Fitting a nanobody to SETD9

How does a binder grip a surface where charged side chains, exposed backbone and greasy patches sit side by side? This site on human SET domain-containing protein 9 (SETD9) mixes all three across helices and loops, and any polar group stripped of water needs a new partner. The structures here are computed, and every verdict on binding is a prediction drawn from them, not a measurement.

Target sequence: MPGRLLRGLWQRWRRYKYRFVPWIALNLSHNPRTLRYVPEESKDKVISDEDVLGTLLKVFQALFLNDFNKQSEILSMLPESVKSKYQDLLAVEHQGVKLLENRHQQQSTFKPEEILYKTLGFSVAQATSSLISAGKGVFVTKGLVPKGAVVSMYPGTVYQKYEPIFFQSIGNPFIFRCLDGVLIDGNDKGISKVVYRSCNGRDRLGPLKMSDSTWLTSEIHNPLAVGQYVNNCSNDRAANVCYQEFDVPAVFPIELKQYLPNIAYSYDKQSPLRCVVLVALRDINQGEELFSNYYTIVS

Starting nanobody: QVQLQESGGGLVQPGGSLRLSCAASGFTFSYGSMNWVRQAPEKGLEWVSANTSYGGDTHYKDSVKGRFTVSRDNAKNTLYLQMNSLKPEDAAQYYCAKYTMSSEPFDYRGQGTQVTVSS

Structure prediction before any mutation:
Amino acid sequence: MPGRLLRGLWQRWRRYKYRFVPWIALNLSHNPRTLRYVPEESKDKVISDEDVLGTLLKVFQALFLNDFNKQSEILSMLPESVKSKYQDLLAVEHQGVKLLENRHQQQSTFKPEEILYKTLGFSVAQATSSLISAGKGVFVTKGLVPKGAVVSMYPGTVYQKYEPIFFQSIGNPFIFRCLDGVLIDGNDKGISKVVYRSCNGRDRLGPLKMSDSTWLTSEIHNPLAVGQYVNNCSNDRAANVCYQEFDVPAVFPIELKQYLPNIAYSYDKQSPLRCVVLVALRDINQGEELFSNYYTIVS
Amino acid sequence: QVQLQESGGGLVQPGGSLRLSCAASGFTFSYGSMNWVRQAPEKGLEWVSANTSYGGDTHYKDSVKGRFTVSRDNAKNTLYLQMNSLKPEDAAQYYCAKYTMSSEPFDYRGQGTQVTVSS
């Protein structure tokens, strides 16, 4: 009689399945993008929320300044408190007025991936995966990624655990499930694309966007917003990144929200916007493909 | 189809008041932000104010804050802009505007209503 041992294993499974019942109910079959498993003792965060926020602000600020002539026109439409932040920064560069003019000309020629490299010392991009059946993957294209660096962001529409994700979830391999049941739909096609764009239009303040919609296109403005194409690890491909959740603080600079590749499904001011970053588990060399320790449900 | 029609413009003296209206049809009026924008001669479009989804929050360009009030009446599908203490620099063609799904400049705007401020 396999009584006490099997009963113990079944009771542990019952505890774990309450955390993941939607995953199990949707798809029980194994495939390369398998069900997410997060051991109960796993750390949720490898680096601090302050380090994540500091990195994103540094990158988004650099992206904003790269096209400053266009951004200065948008700034003229915003409160003086926002504009004065950049007047102070420009005042620090006052003795380099000629250099600033030359920098503006050079900035107008820089691509987002080059700005990423200049800011963080590395760049990433999507390309055909080294895995035969995986389609796209994400690669370190330039520089070296140090352990603990933020390398990417998972884009998409954010659903609270009580919100219905229905037609867009059918056959959708780009659903990321946060530990608390928040979902991010990172699919850049079909109904998922339409929903994201509708939410983006809903929240716009004039021409100022409250989220980045360019991750849905071939010309992305936030080069970090490729995380939905990071493939799962396997026996032959050890994980080199992990996912880390963080909530965008209420004080996040309004002029930089245009680079956040996430938007809330409902107009609910009570919940902070959830974002997910990918964090390097080790140093990652130029030319390496990123592989995560997270498994998504794939039909 | 989305239709927006502005009215209520006119000539006022400095310090005067006007109330602009925007009648809307062809969409769910309460869903999404509604905007007022203006265009002075030889200038581009300037964003003035917004009223967010369901009439929740209001936002204003600093130069009009405290003088202008945006509101909406969801039962009448109408957006309003109450303009007090008008200044000569407020003279412009005023439009109500809406984004839906595009990253383009405003997806929809009306033909506008003229506001003139002269002594």

Numbering runs sequentially along each chain, not by an antibody scheme. CDR1 to CDR3 are the binder's variable loops. Each candidate is built on and compared with the baseline, the best design so far.

1. Q: Do S53Q and H59L affect binding? In CDR2, S53 rests against target Y267, and H59 against target L205. A: Predicted binding probably weakens, so the baseline stays. Q53 adds target R202 and L59 adds target M77, but binder D57 loses its salt bridge to target K269, and binder S33 loses a hydrogen bond to target R202. The extra packing may not repay those polar losses.

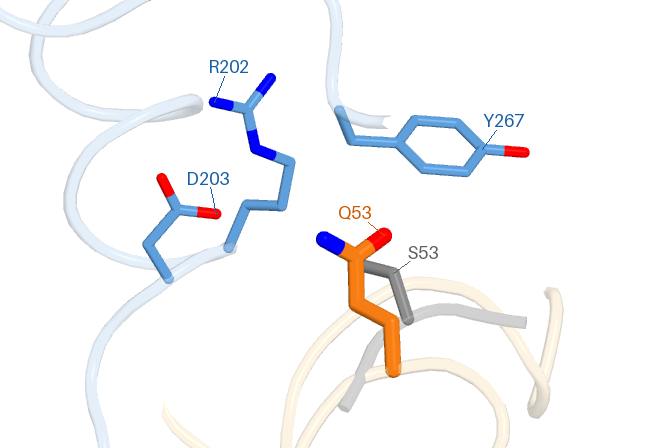
S53Q with target R202, D203 and Y267, showing the old side chain in gray, the new in orange and the target in blue. Each close-up shows one of several predicted models, with close polar atoms joined by dashes; a bond that most other predictions lack is treated as absent in the text.

2. Q: What's the verdict on A50Y with S102N? A50 in CDR2 sits against target L205, while S102 in CDR3 grazes target R197 and R204. A: Unfavourable, with far weaker predicted binding, and both are dropped. The model cannot place this binder reliably. Tyrosine may crowd the space beside target L205, though neither replacement is tested alone.

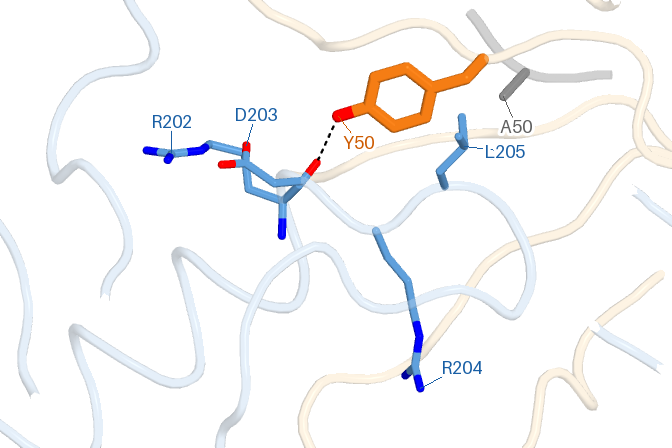
A50Y with target residues R202 to L205.

3. Q: What impact do N51I and S102D have? N51 in CDR2 has no consistent target contact, and S102 only skims target R197 and R204. A: Predicted binding strength increases, and this becomes the baseline. D102 forms a salt bridge with target R204 and hydrogen bonds to target N200 and S213, while I51 brushes target L205. An acid plausibly suits this arginine-rich patch, but I51 may also contribute.

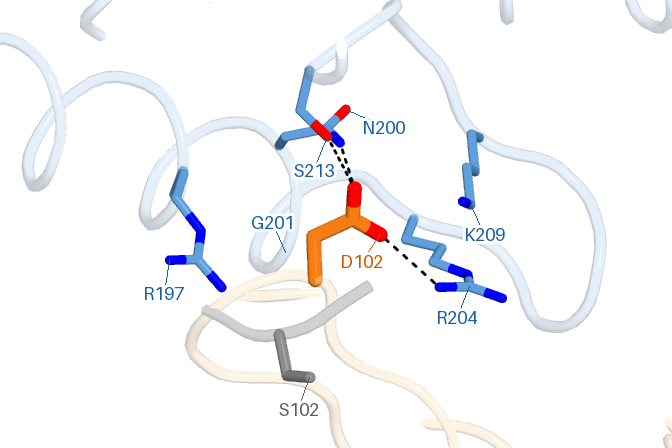
S102D with target residues including R197, N200, R204 and S213.

4. Q: Does N35E change binding? N35 in CDR1 hydrogen bonds to the backbone of target G206. A: It seems to: predicted binding weakens greatly, so N35 stays. E35 hardly meets that glycine, and binder W47 loses its contact with it too. Glutamate is longer and, when charged, cannot donate a hydrogen bond, which probably makes it a poor partner here.

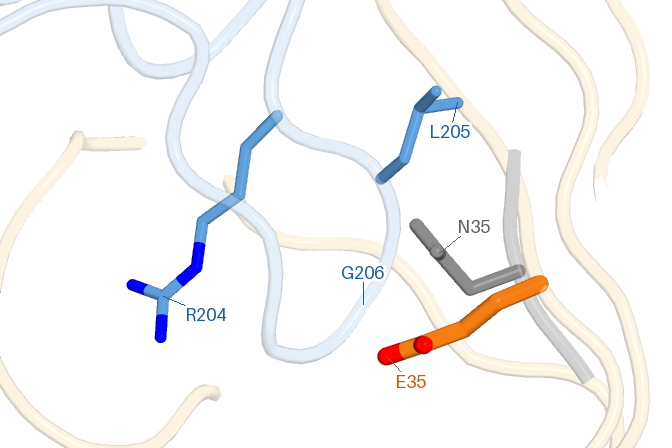
N35E with target R204, L205 and G206.

5. Q: What's the verdict on S33R? S33 in CDR1 hydrogen bonds to the backbone of target R202 through both its backbone and its side chain. A: Strongly unfavourable for predicted binding, and the baseline holds. No dependable bound arrangement emerges. Arginine is probably too bulky for so close an approach, and it brings positive charge toward the target's arginines.

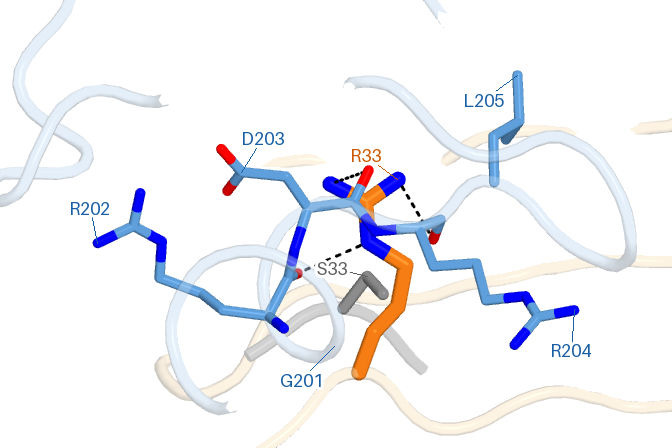
S33R with target residues G201 to L205.

6. Q: What impact does S33T have, replacing the same serine bonded to the backbone of target R202? A: Predicted binding strength increases, and T33 joins the baseline. It keeps serine's hydrogen bonds. Meanwhile binder D102 moves its salt bridge from target R204 to R197 and gains a backbone hydrogen bond with R204. The added methyl may steady the local geometry, though the contacts offer no clear explanation.

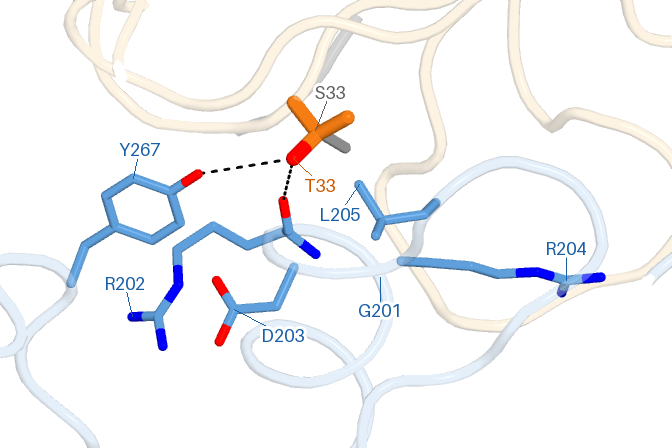
S33T with target G201 to L205 and Y267.

7. Q: Does D102T affect binding? D102 in CDR3 has a salt bridge with target R197 and hydrogen bonds with target N200, S213 and R204. A: It seems to: modelled binding weakens, so D102 stays. The binder shifts, and T102 keeps only the backbone bond to target R204. This lone replacement suggests that aspartate's charge or hydrogen bonding helps here.

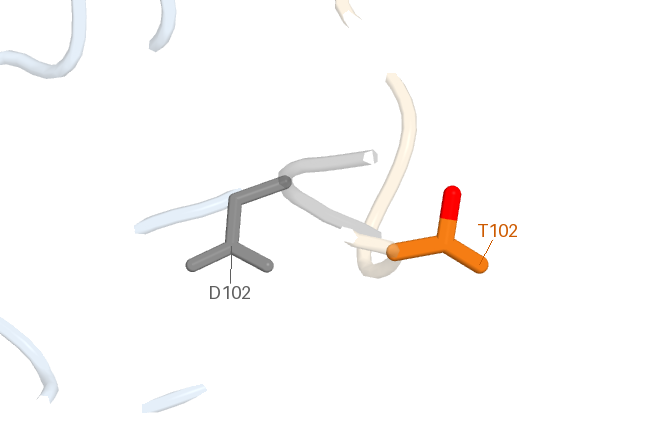
D102T, with the old binder laid onto the new pose and no target residue close enough to draw.

8. Q: What's the verdict on N35S, which shortens the CDR1 residue bonded to the backbone of target G206? A: Unfavourable, with far weaker computed binding, and N35 remains. S35 loses the bond, and binder W47 loses its packing against target G206 and P207. Serine can donate a hydrogen bond but probably falls short, so this position seems to need reach as well as suitable chemistry.

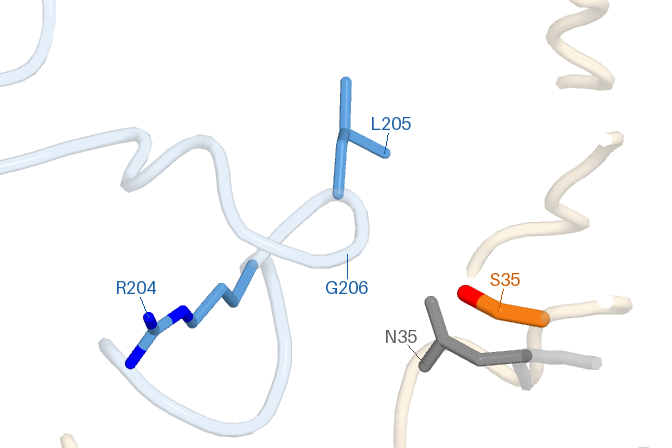
N35S with target R204, L205 and G206.

9. Q: What impact do Y99N and E104W have in CDR3? Y99 lies against target G201, R204 and G206, hydrogen bonding to R204 and the G206 backbone. E104 forms a salt bridge with target R204. A: Predicted binding strength increases, and both enter the baseline. N99 bonds to the backbone of target G201 and R204, while W104 covers target G206 and P207 and hydrogen bonds to target E73. Binder D107 now pairs with target R204, although binder D102 loses its links to target N200 and its salt bridge to R197. The pair probably gains by adding aromatic packing while target R204 keeps an acidic partner.

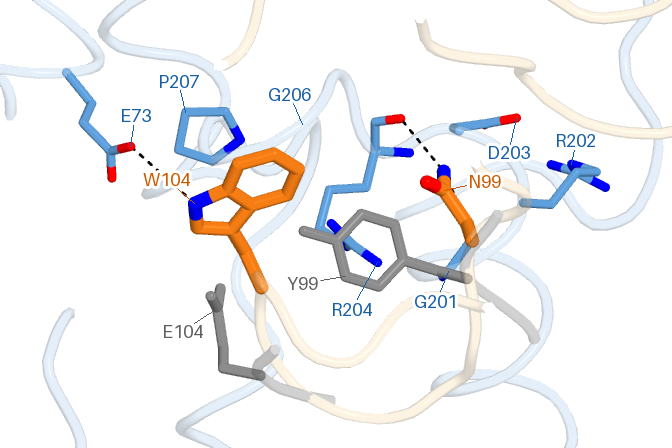
Y99N and E104W with target residues including E73, G201, R204, G206 and P207.

10. Q: Does D57I alter binding? D57 in CDR2 now only grazes target Y267. A: It seems to: predicted binding weakens sharply, so D57 stays. I57 just brushes target K269, and the binder loses the D107 salt bridge to target R204 and the K61 hydrogen bond to target S76. An acid near target K269 may help, but the local contacts do not explain so large a drop.

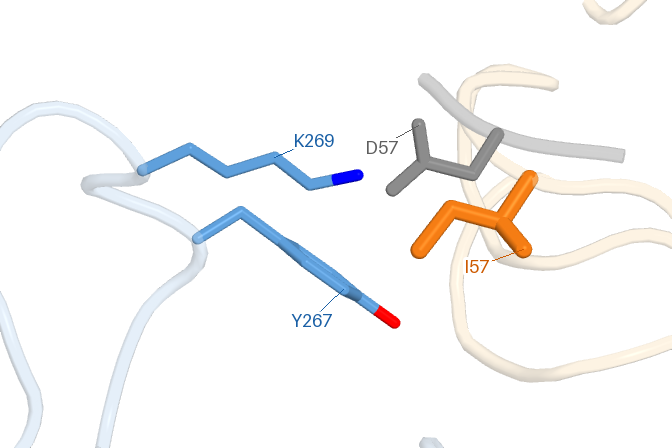
D57I with target Y267 and K269.

11. Q: What's the verdict on S53F with Y54M? In CDR2, S53 rests against target Y267, which Y54 touches lightly. A: Unfavourable, with much weaker modelled binding, and neither is kept. F53 spreads across target Y267, D268 and K269, while M54 finds no lasting contact. Binder N99 loses its bonds to the target backbone, suggesting that the pair disturbs how CDR3 sits.

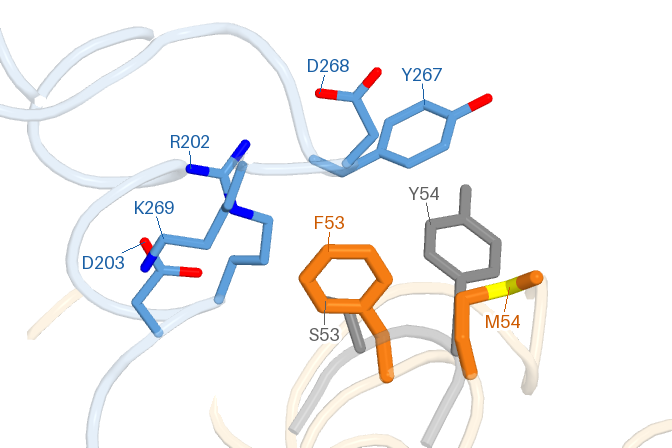
S53F and Y54M with target R202, D203 and Y267 to K269.

12. Q: What impact do Y31E and T100L have? Y31 in CDR1 leans on target R202, and T100 in CDR3 skims target G201 and R204. A: Predicted binding strength decreases greatly, and the baseline holds. L100 gains a backbone hydrogen bond to target S198, but E31 scarcely meets target R202, and binder N99 loses its bonds to the target backbone. An aromatic face may suit this arginine better than an opposite charge, though either replacement could be responsible.

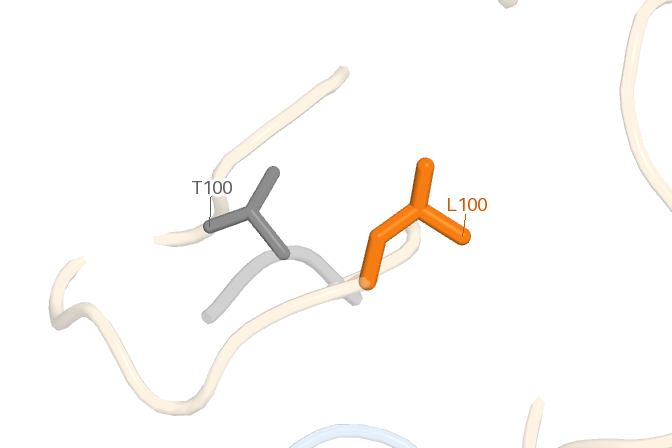
T100L, with no target residue close enough to draw.

13. Q: Does N35E with M101Q affect binding? N35 bonds to the backbone of target G206, and M101 in CDR3 lies against R197 and S198 on a target helix. A: It seems to: computed binding is far weaker, and both are dropped. E35 keeps a bond to the target G206 backbone this time, yet binder W47 loses target G206 and P207. Q101 only grazes target R197 and G201. Lost packing is a likely cause, and the bond alone appears insufficient.

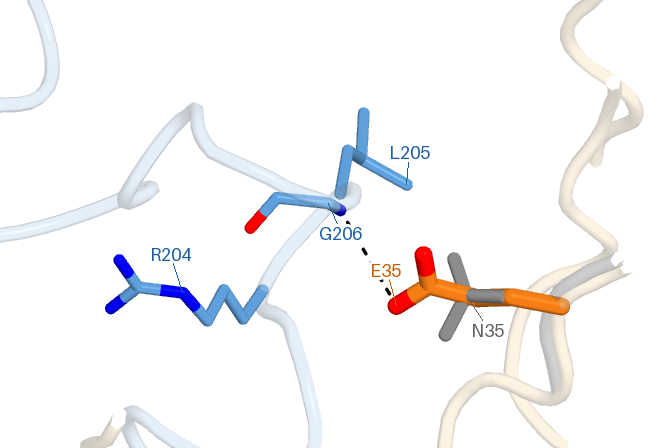
N35E in this candidate, with target R204, L205 and G206.

14. Q: What's the verdict on S53Y with H59W? In CDR2, S53 contacts target Y267 and H59 contacts target L205. A: Unfavourable, with weaker predicted binding, so the baseline stands. Y53 adds packing and a hydrogen bond with target R202, and W59 adds target M77 and I254. However, binder K61 loses its bond to target S76, and binder N99 its bond to target G201. The larger rings may gain local contact at the expense of the wider fit.

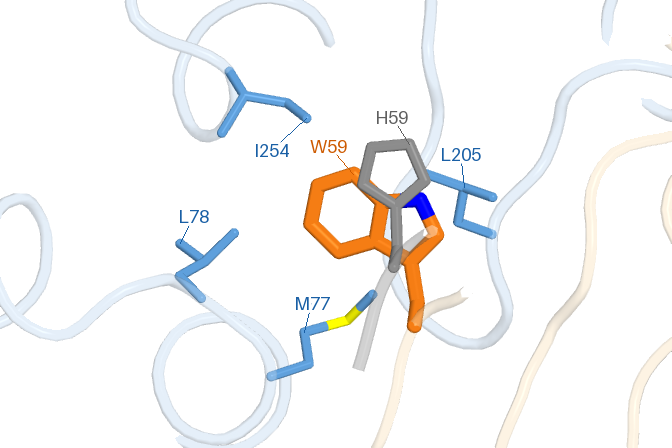
H59W with target M77, L78, L205 and I254.

The best design is candidate 9, which carries S33T, N51I, Y99N, S102D and E104W. It is predicted to bind far better than the start, and its interface is modelled with confidence.

Final sequence: QVQLQESGGGLVQPGGSLRLSCAASGFTFSYGTMNWVRQAPEKGLEWVSAITSYGGDTHYKDSVKGRFTVSRDNAKNTLYLQMNSLKPEDAAQYYCAKNTMDSWPFDYRGQGTQVTVSS

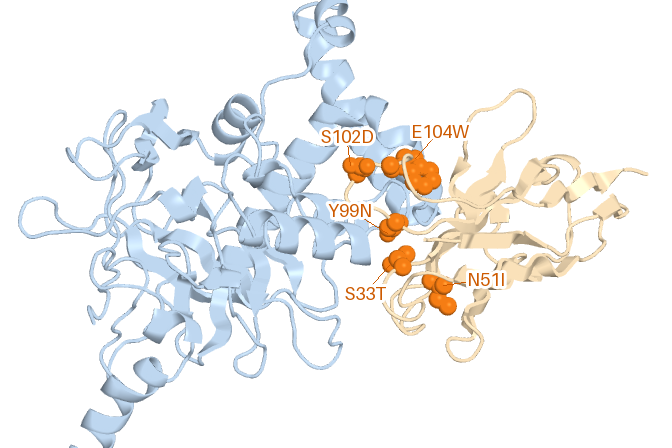
The final complex, with the target pale blue, the binder pale orange and side chains that differ from the start as orange spheres.

What does SETD9 want from a binder? The predictions favour compact polar side chains that meet the target backbone from G201 to G206: threonine at binder position 33 and asparagine at 35 and 99. Larger residues pack around them, with binder W47 and W104 over target G206 and P207, binder Y31 against target R202, and binder M101 on the helix at target R197 and S198. N99 and W104 are supported only as a pair. Aspartate is favoured at binder positions 57 and 102, although neither is a main contact in the final model, and binder D107 balances target R204.

The predictions argue against arginine at binder position 33, glutamate or serine at 35, isoleucine at 57 and threonine at 102. Paired replacements also suggest caution about adding bulk at 50 or 53, or giving up Y31, H59 or M101. Across this series, extra contact tends not to improve predicted binding when it costs hydrogen bonds to the target's backbone.